Substitutions in a nanobody against a VRR-NUC domain protein

The surface this nanobody covers is built from helices, a short strand and nearby loops, and it mixes charged side chains with aromatic and aliphatic ones. It belongs to a VRR-NUC domain-containing protein from Eubacteriales. Every structure and binding effect described here is computed, not measured.

Target sequence: MRENVIERALRDAIKKQGGWCLKFVSPGTAGVPDRICLLPGGVIAFAELKAPGKHIKDGSLQEFWGKELDRMDFHWCEINTTEDAKALARYLGNLSRLRTGKEVSRRE

Starting nanobody: QVQLVESGGGLVQAEGSLRLSCLVSGDDFDLIFKGWYRQAPGKQREFVARISFGGGRSYADSVRGRFTISKDNSKKTLYLQMGSLQPEDTAVYYCRLRGIDSYWGQGTQVTVSS

Co-folded model of the target and the binder:
């Protein structure tokens, strides 16, 4: 499974939840997460995409930013499979519905 | 409503081991990001370990190689296996879940005697 398949799965799943999953770019700042997900109710999460079996390397700028986002209480995650991408989108969609007073999805 | 209950703390001699548990009740355990933090007297609460949504694990440099985070979805429980404990590991340990809000447990005391 390639990283671009995971990216498409996440983008499509977020859109089905009423949100947008966009490329996150910070000119002049290296190592920021690949994606930013935005859903109604002020729901925001950052996602780092990796091919299956690959993880963020110790000491990398990607690890630094992941730790910083966590320290500041932002949602941040590493996504390695299309199943995890769909599960993340369902989770964020449920958060969005809770914040906007809508019914929470019961799918597992 | 999400509630977190830590257990497994106590007094242990240096080089000893403890396993902390965090039982989660309420919302779906599988989809919430999970971690352990600690606070020593007079110090800021600091990150210890996190298990990410995708299963990646991350540790503070001071505990890397000695502590292991894990989870058991069927029991809705987060674990921290602590080995090679040293007096500087003495702290109140908190589990944390991240959803709409950050959820914290009440903490469990770990005391490591020299």
């Amino acid at each position: 499974m390639r990283e671009n398949v995971i990216e498409r799965a996440l983008r499509d799943a977020i859109k089905k939840q009423g949100g947008w999953c966009l490329k996150f770019v910070s000119p002049g700042t290296a190592g920021v997460p690949d994606r930013i997900c935005l859903l109604p109710g002020g729901v925001i999460a950052f996602a780092e995409l990796k091919a299956p079996g690959k993880h963020i390397k110790d000491g990398s700028l990607q690890e630094f930013w992941g730790k910083e986002l966590d320290r500041m209480d932002f949602h941040w995650c590493e996504i390695n499979t299309t199943e995890d991408a769909k599960a993340l989108a369902r989770y964020l969609g449920n958060l969005s519905r809770l914040r906007t007073g809508k019914e929470v999805s019961r799918r597992e | 409503q999400v509630q977190l209950v830590e257990s497994g703390g106590g007094l242990v001699q240096a080089e000893g081991s403890l396993r902390l548990s965090c039982l989660v009740s309420g919302d779906d355990f599988d989809l919430i990001f999970k971690g352990w933090y600690r606070q020593a007297p007079g110090k800021q609460r600091e990150f210890v370990a996190r298990i990410s949504f995708g299963g990646g694990r991350s540790y503070a440099d001071s505990v890397r190689g000695r502590f292991t985070i894990s989870k058991d979805n069927s029991k809705k429980t987060l674990y921290l296996q602590m080995g090679s404990l040293q007096p500087e590991d003495t702290a109140v340990y908190y589990c944390r879940l991240r959803g709409i809000d950050s959820y914290w447990g009440q903490g469990t005391q770990v005391t490591v005697s020299s």

Residues are numbered sequentially along each chain, without an antibody numbering scheme. Each variant is made from, and compared with, the current lead, which at first is the starting nanobody.

1. Q: What does S52A+G54S+R96Y do? A: It is predicted to diminish binding. In CDR3, the binder's Arg96 forms a salt bridge with target Asp73, which tyrosine cannot reproduce, while Ser52 and Gly54 in CDR2 only graze the target. The lost charge may matter, but the variant cannot be placed reliably and no substitution is tested alone.

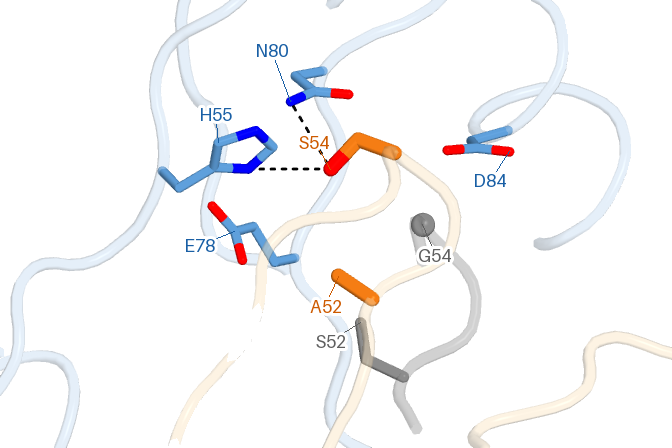
G54S and S52A near target Glu78, Asn80 and Asp84, with old side chains gray, new ones orange and target residues blue. Throughout, dashed lines are the polar contacts of just the one model drawn; only those that persist from model to model count as bonds in the text.

2. Q: How does D28W+L31I+R98V fare? A: It ranks about the same and is not kept. The binder's Arg98 pairs with target Asp70 and hydrogen-bonds to nearby backbone; valine instead rests on target His75 and Tyr91. In CDR1, Trp28 reaches that tyrosine as Ile31 lets go. The pose shifts and contacts form elsewhere, perhaps offsetting the losses.

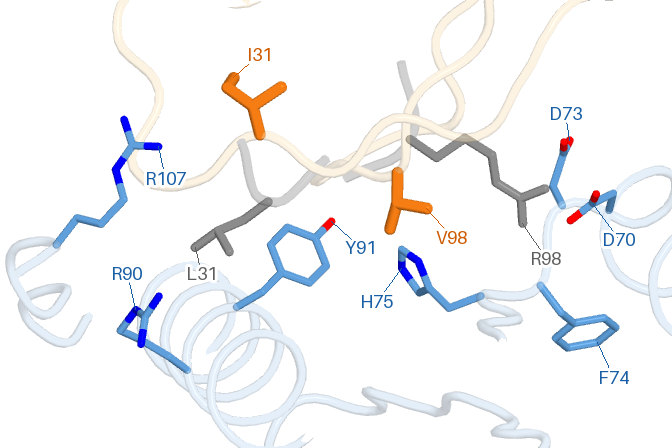
R98V and L31I with target Asp70, Asp73, His75 and Tyr91.

3. Q: What follows from G54S+R96H+R98N+G99W? A: The result is a predicted loss, with no dependable pose. The binder gives up the arginines facing target Asp70 and Asp73, and gains a bulky ring at Gly99, whose backbone bonds to target His75 and Tyr91. Lost charge pairing and crowding are both plausible causes.

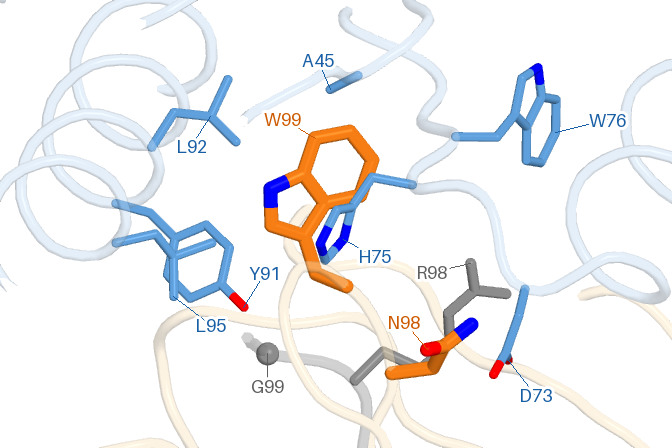
R98N and G99W laid onto the earlier pose, near target Asp73, His75 and Tyr91.

4. Q: Where does I32V+S52Y rank? A: It is about level with the current lead, which stays. The binder's Val32 finds target Tyr91, and Tyr52 lies against target Trp76 and Cys77, whereas serine only brushed Glu78. The pose shifts, however, and the binder's Leu31 leaves Tyr91, so packing seems to be traded without net benefit.

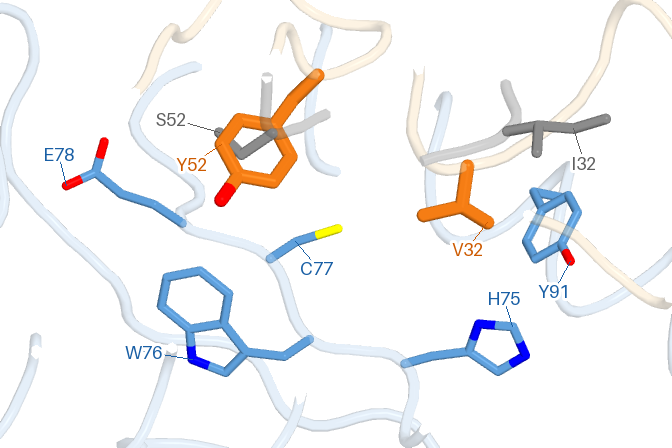
S52Y and I32V beside target Trp76, Cys77 and Tyr91.

5. Q: What is the effect of F33V+G54H+G56N+R98N? A: It is expected to reduce affinity. The binder loses the Phe33 ring that meets target Cys77 and the Arg98 charge that meets target Asp70, while two glycines near target Glu78 acquire side chains. Without a trustworthy pose, the cause remains open.

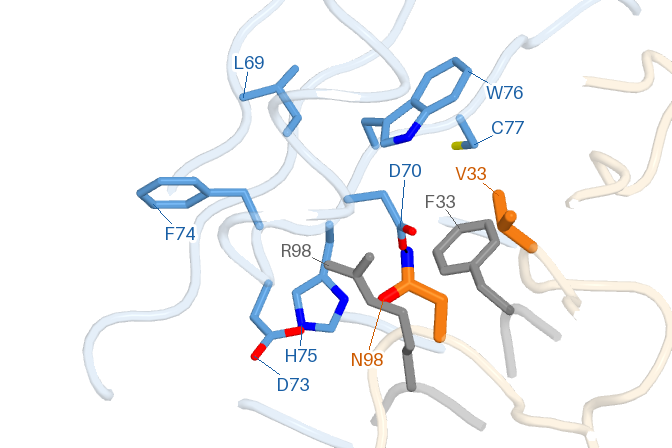
R98N and F33V with target Asp70, Asp73 and Cys77.

6. Q: What does S58L do alone? A: It is predicted to boost binding, and the variant becomes the current lead. The binder's Ser58 hardly reaches target Glu63 and Lys67, but leucine nestles against both and against target Trp76. Framework Asp61 also gains a salt bridge to Lys67. Leucine probably suits this spot because the carbon stems of charged residues, together with an aromatic ring, offer nonpolar surface to bury.

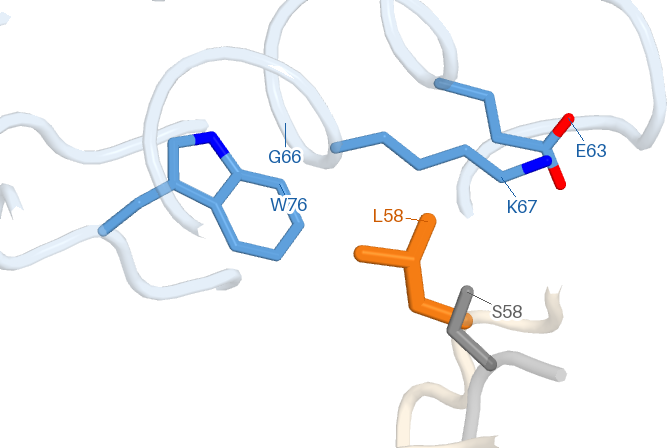
S58L among target Glu63, Gly66, Lys67 and Trp76.

7. Q: How does S52G+R57A compare? A: Predicted binding is essentially unchanged, and the pair is not adopted. In the current lead, Ser52 hydrogen-bonds to the backbone of target Glu78, while Arg57 has no lasting contact. That bond and some packing elsewhere disappear, which suggests that neither side chain is essential.

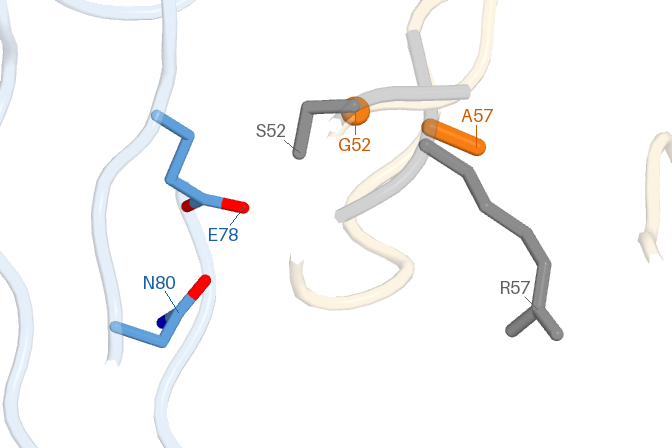
S52G and R57A near target Glu78 and Asn80.

8. Q: What comes of L31F+G56H+I100L+S102T? A: This is a predicted gain, and all four carry forward. Where glycine offered little, the binder's His56 fits against target Ile56 and Glu78 and hydrogen-bonds to both, as well as to target Glu63. The binder's Leu100 meets target Asn94 and Val104 in place of Leu98, and CDR1 picks up the target's C-terminal tail. Its Phe31 skims target Tyr91, and Thr102 has no steady partner. Histidine looks influential, but its share is not isolated.

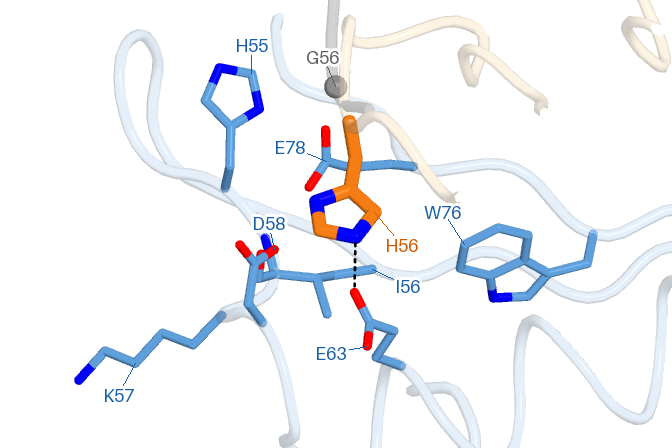
G56H with target Ile56, Glu63 and Glu78.

9. Q: What happens with D28E+R50N+H56F+L100V? A: The variant ranks worse. The binder's Arg50 forms a salt bridge with target Asp70, lies on Trp76 and bonds to its backbone; asparagine manages only a hydrogen bond to Asp70. The binder's Phe56 keeps packing but loses histidine's hydrogen bonds, Val100 moves to target Leu95 and Leu98, and CDR1 loses tail contacts. The thinner polar network is a likely contributor.

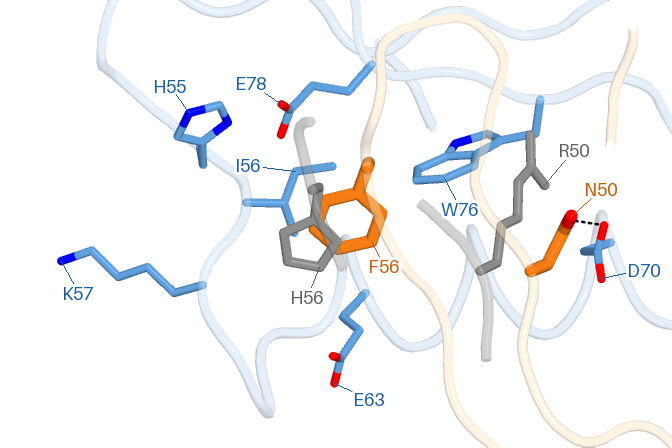
H56F and R50N near target Ile56, Asp70, Trp76 and Glu78.

10. Q: How does G54N+R98L affect the design? A: It is expected to enhance affinity greatly, giving a new current lead. The binder's Asn54 bonds to the backbone of target Glu78, as glycine did, and adds a hydrogen bond to target Asp84. Leu98 gives up a salt bridge to target Asp73 but sits against Asp73 and His75, removing a positive charge from beside target Arg99. The pose shifts, seating the binder's Phe31 and Phe33 as tail contacts fall away. Both the added bond and relief of repulsion may help.

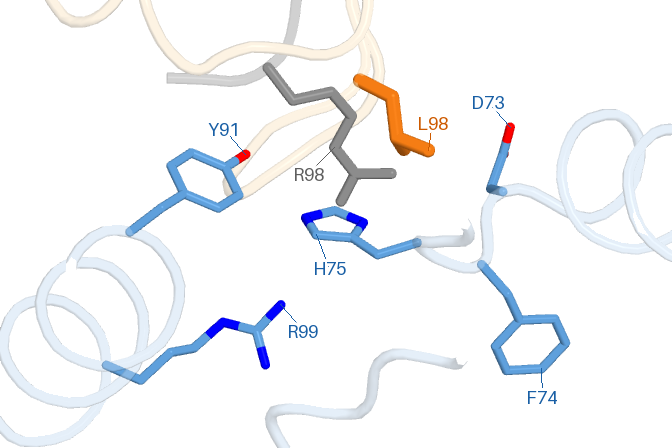
R98L beside target Asp73, His75 and Arg99.

11. Q: What about F31A+R50W+S52Y+L58S? A: It is computed to be highly unfavorable, and no reliable pose emerges. The variant undoes the helpful Leu58 substitution, removes the Arg50 salt bridge to target Asp70 and takes the Phe31 ring off target Tyr91. Several supports go at once, so their costs cannot be separated.

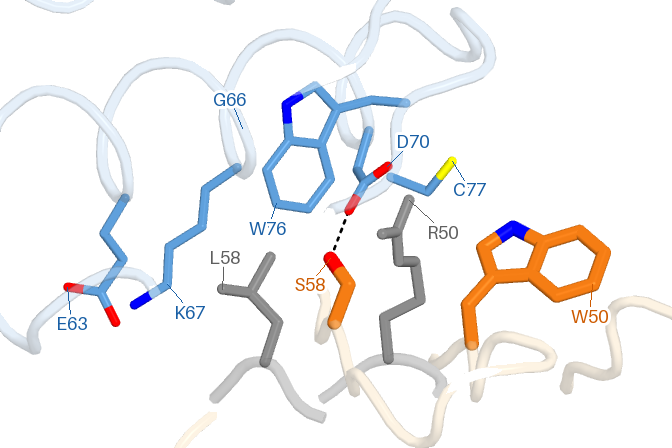
R50W and L58S with target Glu63, Lys67, Asp70 and Trp76.

12. Q: What does F33S do by itself? A: It causes a large predicted loss. The binder's Phe33 covers target His75 and Cys77, whereas serine scarcely reaches this region. The binder's Tyr37 and Arg96 also lose their bonds to target Asp70. A small polar side chain here seems to unsettle the neighboring interface.

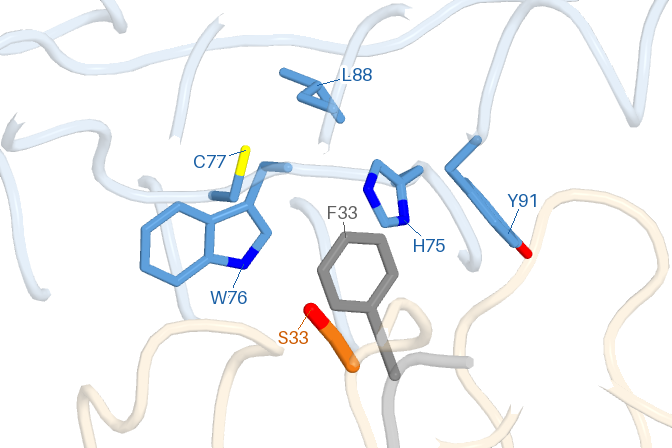
F33S near target His75, Trp76 and Cys77.

13. Q: Where does F31S+H56N+G99A land? A: It is computed to be roughly neutral, so the current lead stands. The binder's Ser31 largely releases target Tyr91, Asn56 exchanges packing for hydrogen bonds to target Asn80 and the Glu78 backbone, and Ala99 preserves the backbone bond to target His75. These positions appear to allow some latitude.

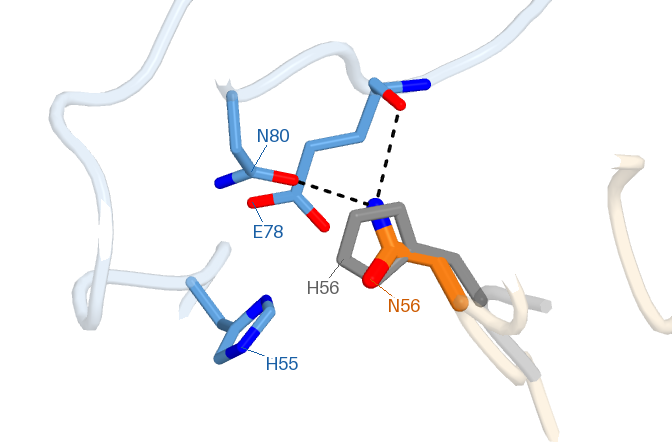
H56N with target His55, Glu78 and Asn80.

14. Q: What results from F53Y+L58N+L98G+L100I? A: It is predicted to diminish binding sharply. The binder's Phe53 occupies a largely nonpolar patch including target Cys77, Ile79, Ala87 and Leu88, where a hydroxyl may fit poorly. The packing leucines at binder positions 58 and 98 also go. Lost hydrophobic contact is a reasonable guess, though the variant's placement is uncertain.

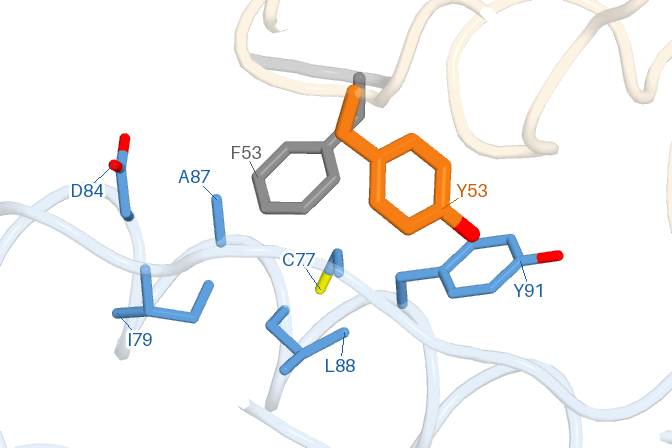
F53Y laid onto the earlier pose, among target Cys77, Ile79, Asp84, Ala87 and Leu88.

15. Q: How does F31N+I32W+R50I+L100Y rank? A: It ranks far worse and yields no convincing pose. Isoleucine cannot supply the bonds that the binder's Arg50 makes to target Asp70 and Trp76. Larger rings also replace the binder's Ile32, near target Tyr91, and Leu100, against target Leu95, Leu98 and Arg99, so crowding may add to the cost.

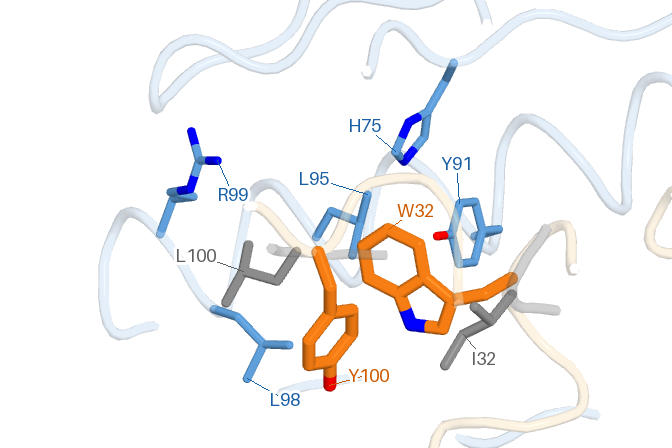
L100Y and I32W laid onto the earlier pose, near target Tyr91, Leu95, Leu98 and Arg99.

16. Q: What is the outcome of F53H+G99W? A: The pair is expected to reduce affinity greatly. The binder's His53 bonds to target Asp84 but abandons the nonpolar patch. Its Trp99 engages target Tyr91 in place of His75, the pose shifts, and its Phe31 and Phe33 lose packing. The new contacts apparently fail to repay the old ones.

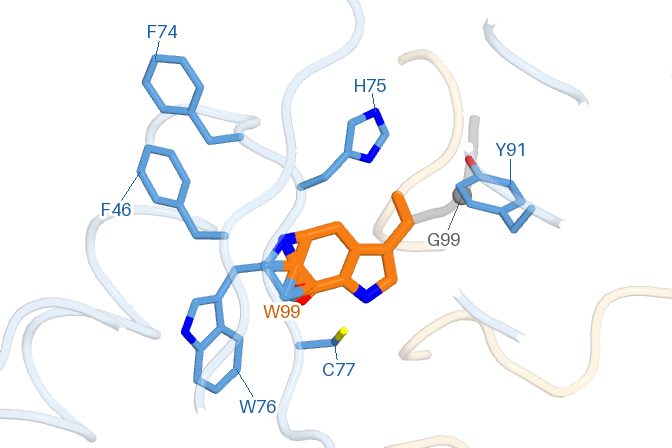
G99W with the old binder laid onto the new pose, near target His75, Trp76 and Tyr91.

17. Q: What does F31E+I32A+F33P bring? A: It is computed to be favorable and becomes the current lead. The binder's Glu31 still leans on target Tyr91, Ala32 remains marginal, Pro33 only brushes target His75, and Leu100 loses target Leu98. The contacts do not explain the gain. Proline may hold CDR1 in a useful shape where serine could not, but it is never tested alone.

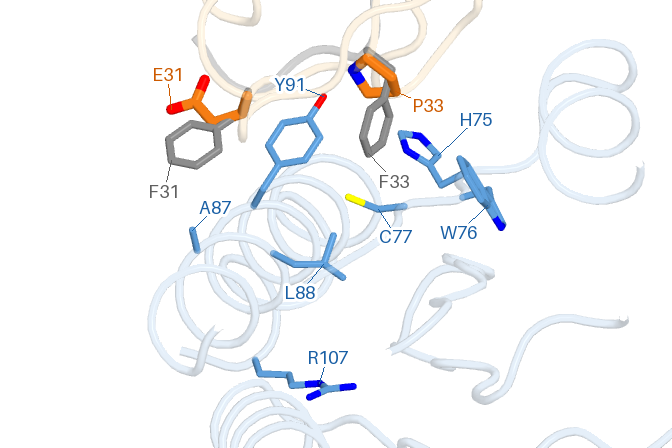
F33P and F31E with target His75, Cys77 and Tyr91.

18. Q: What does R50Y do on its own? A: A large predicted loss follows, with no dependable pose. Tyrosine could in principle lie against target Trp76, but it lacks the charge to pair with target Asp70. Every variant replacing the binder's Arg50 ranks worse, suggesting that arginine's combination of charge, reach and hydrogen bonding matters here.

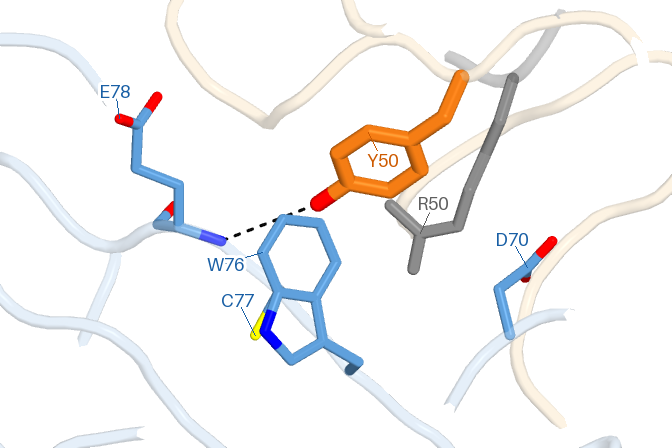
R50Y beside target Asp70, Trp76, Cys77 and Glu78.

The best design overall is variant 17, which ranks far better than the start and has a confidently predicted interface. It carries L31E+I32A+F33P+G54N+G56H+S58L+R98L+I100L+S102T.

Final nanobody: QVQLVESGGGLVQAEGSLRLSCLVSGDDFDEAPKGWYRQAPGKQREFVARISFNGHRLYADSVRGRFTISKDNSKKTLYLQMGSLQPEDTAVYYCRLLGLDTYWGQGTQVTVSS

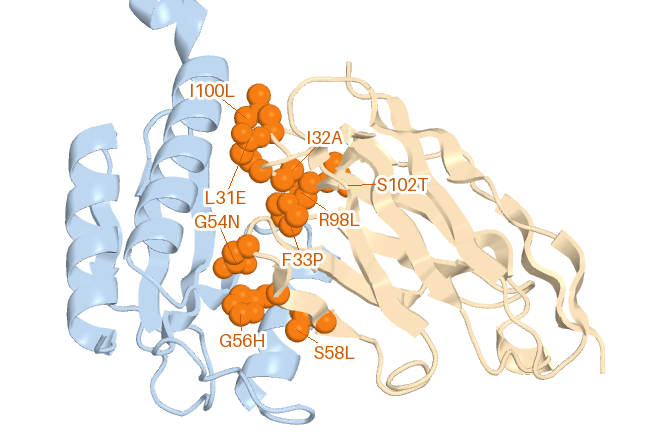
The final complex, with the target pale blue, the binder pale orange and side chains that differ from the start as orange spheres.

The predictions favor a binder that meets the target's Asp70 and Asp73 with positive charge and surrounds that center with nonpolar packing. On the binder, Arg50 has the clearest support, joined by Arg96 and Tyr37, while framework Asp61 and Arg64 pair with charges around target Glu63 and Lys67. Hydrophobic side chains are favored at binder position 58, where leucine meets target Trp76, and, on evidence from combined substitutions, at Phe53 against target Ala87 and Leu88, Leu98 against target His75 and Leu100 against target Leu95. Near target Glu78, Asn80 and Asp84, hydrogen-bonding residues fit well: asparagine at binder position 54, and histidine or asparagine at 56.

The predictions argue against replacing the binder's Arg50 or putting serine at 33, although that position need not be aromatic. Less certainly, they disfavor polar rings at 53 and tryptophan at 99, where glycine or alanine keeps the backbone bond to target His75.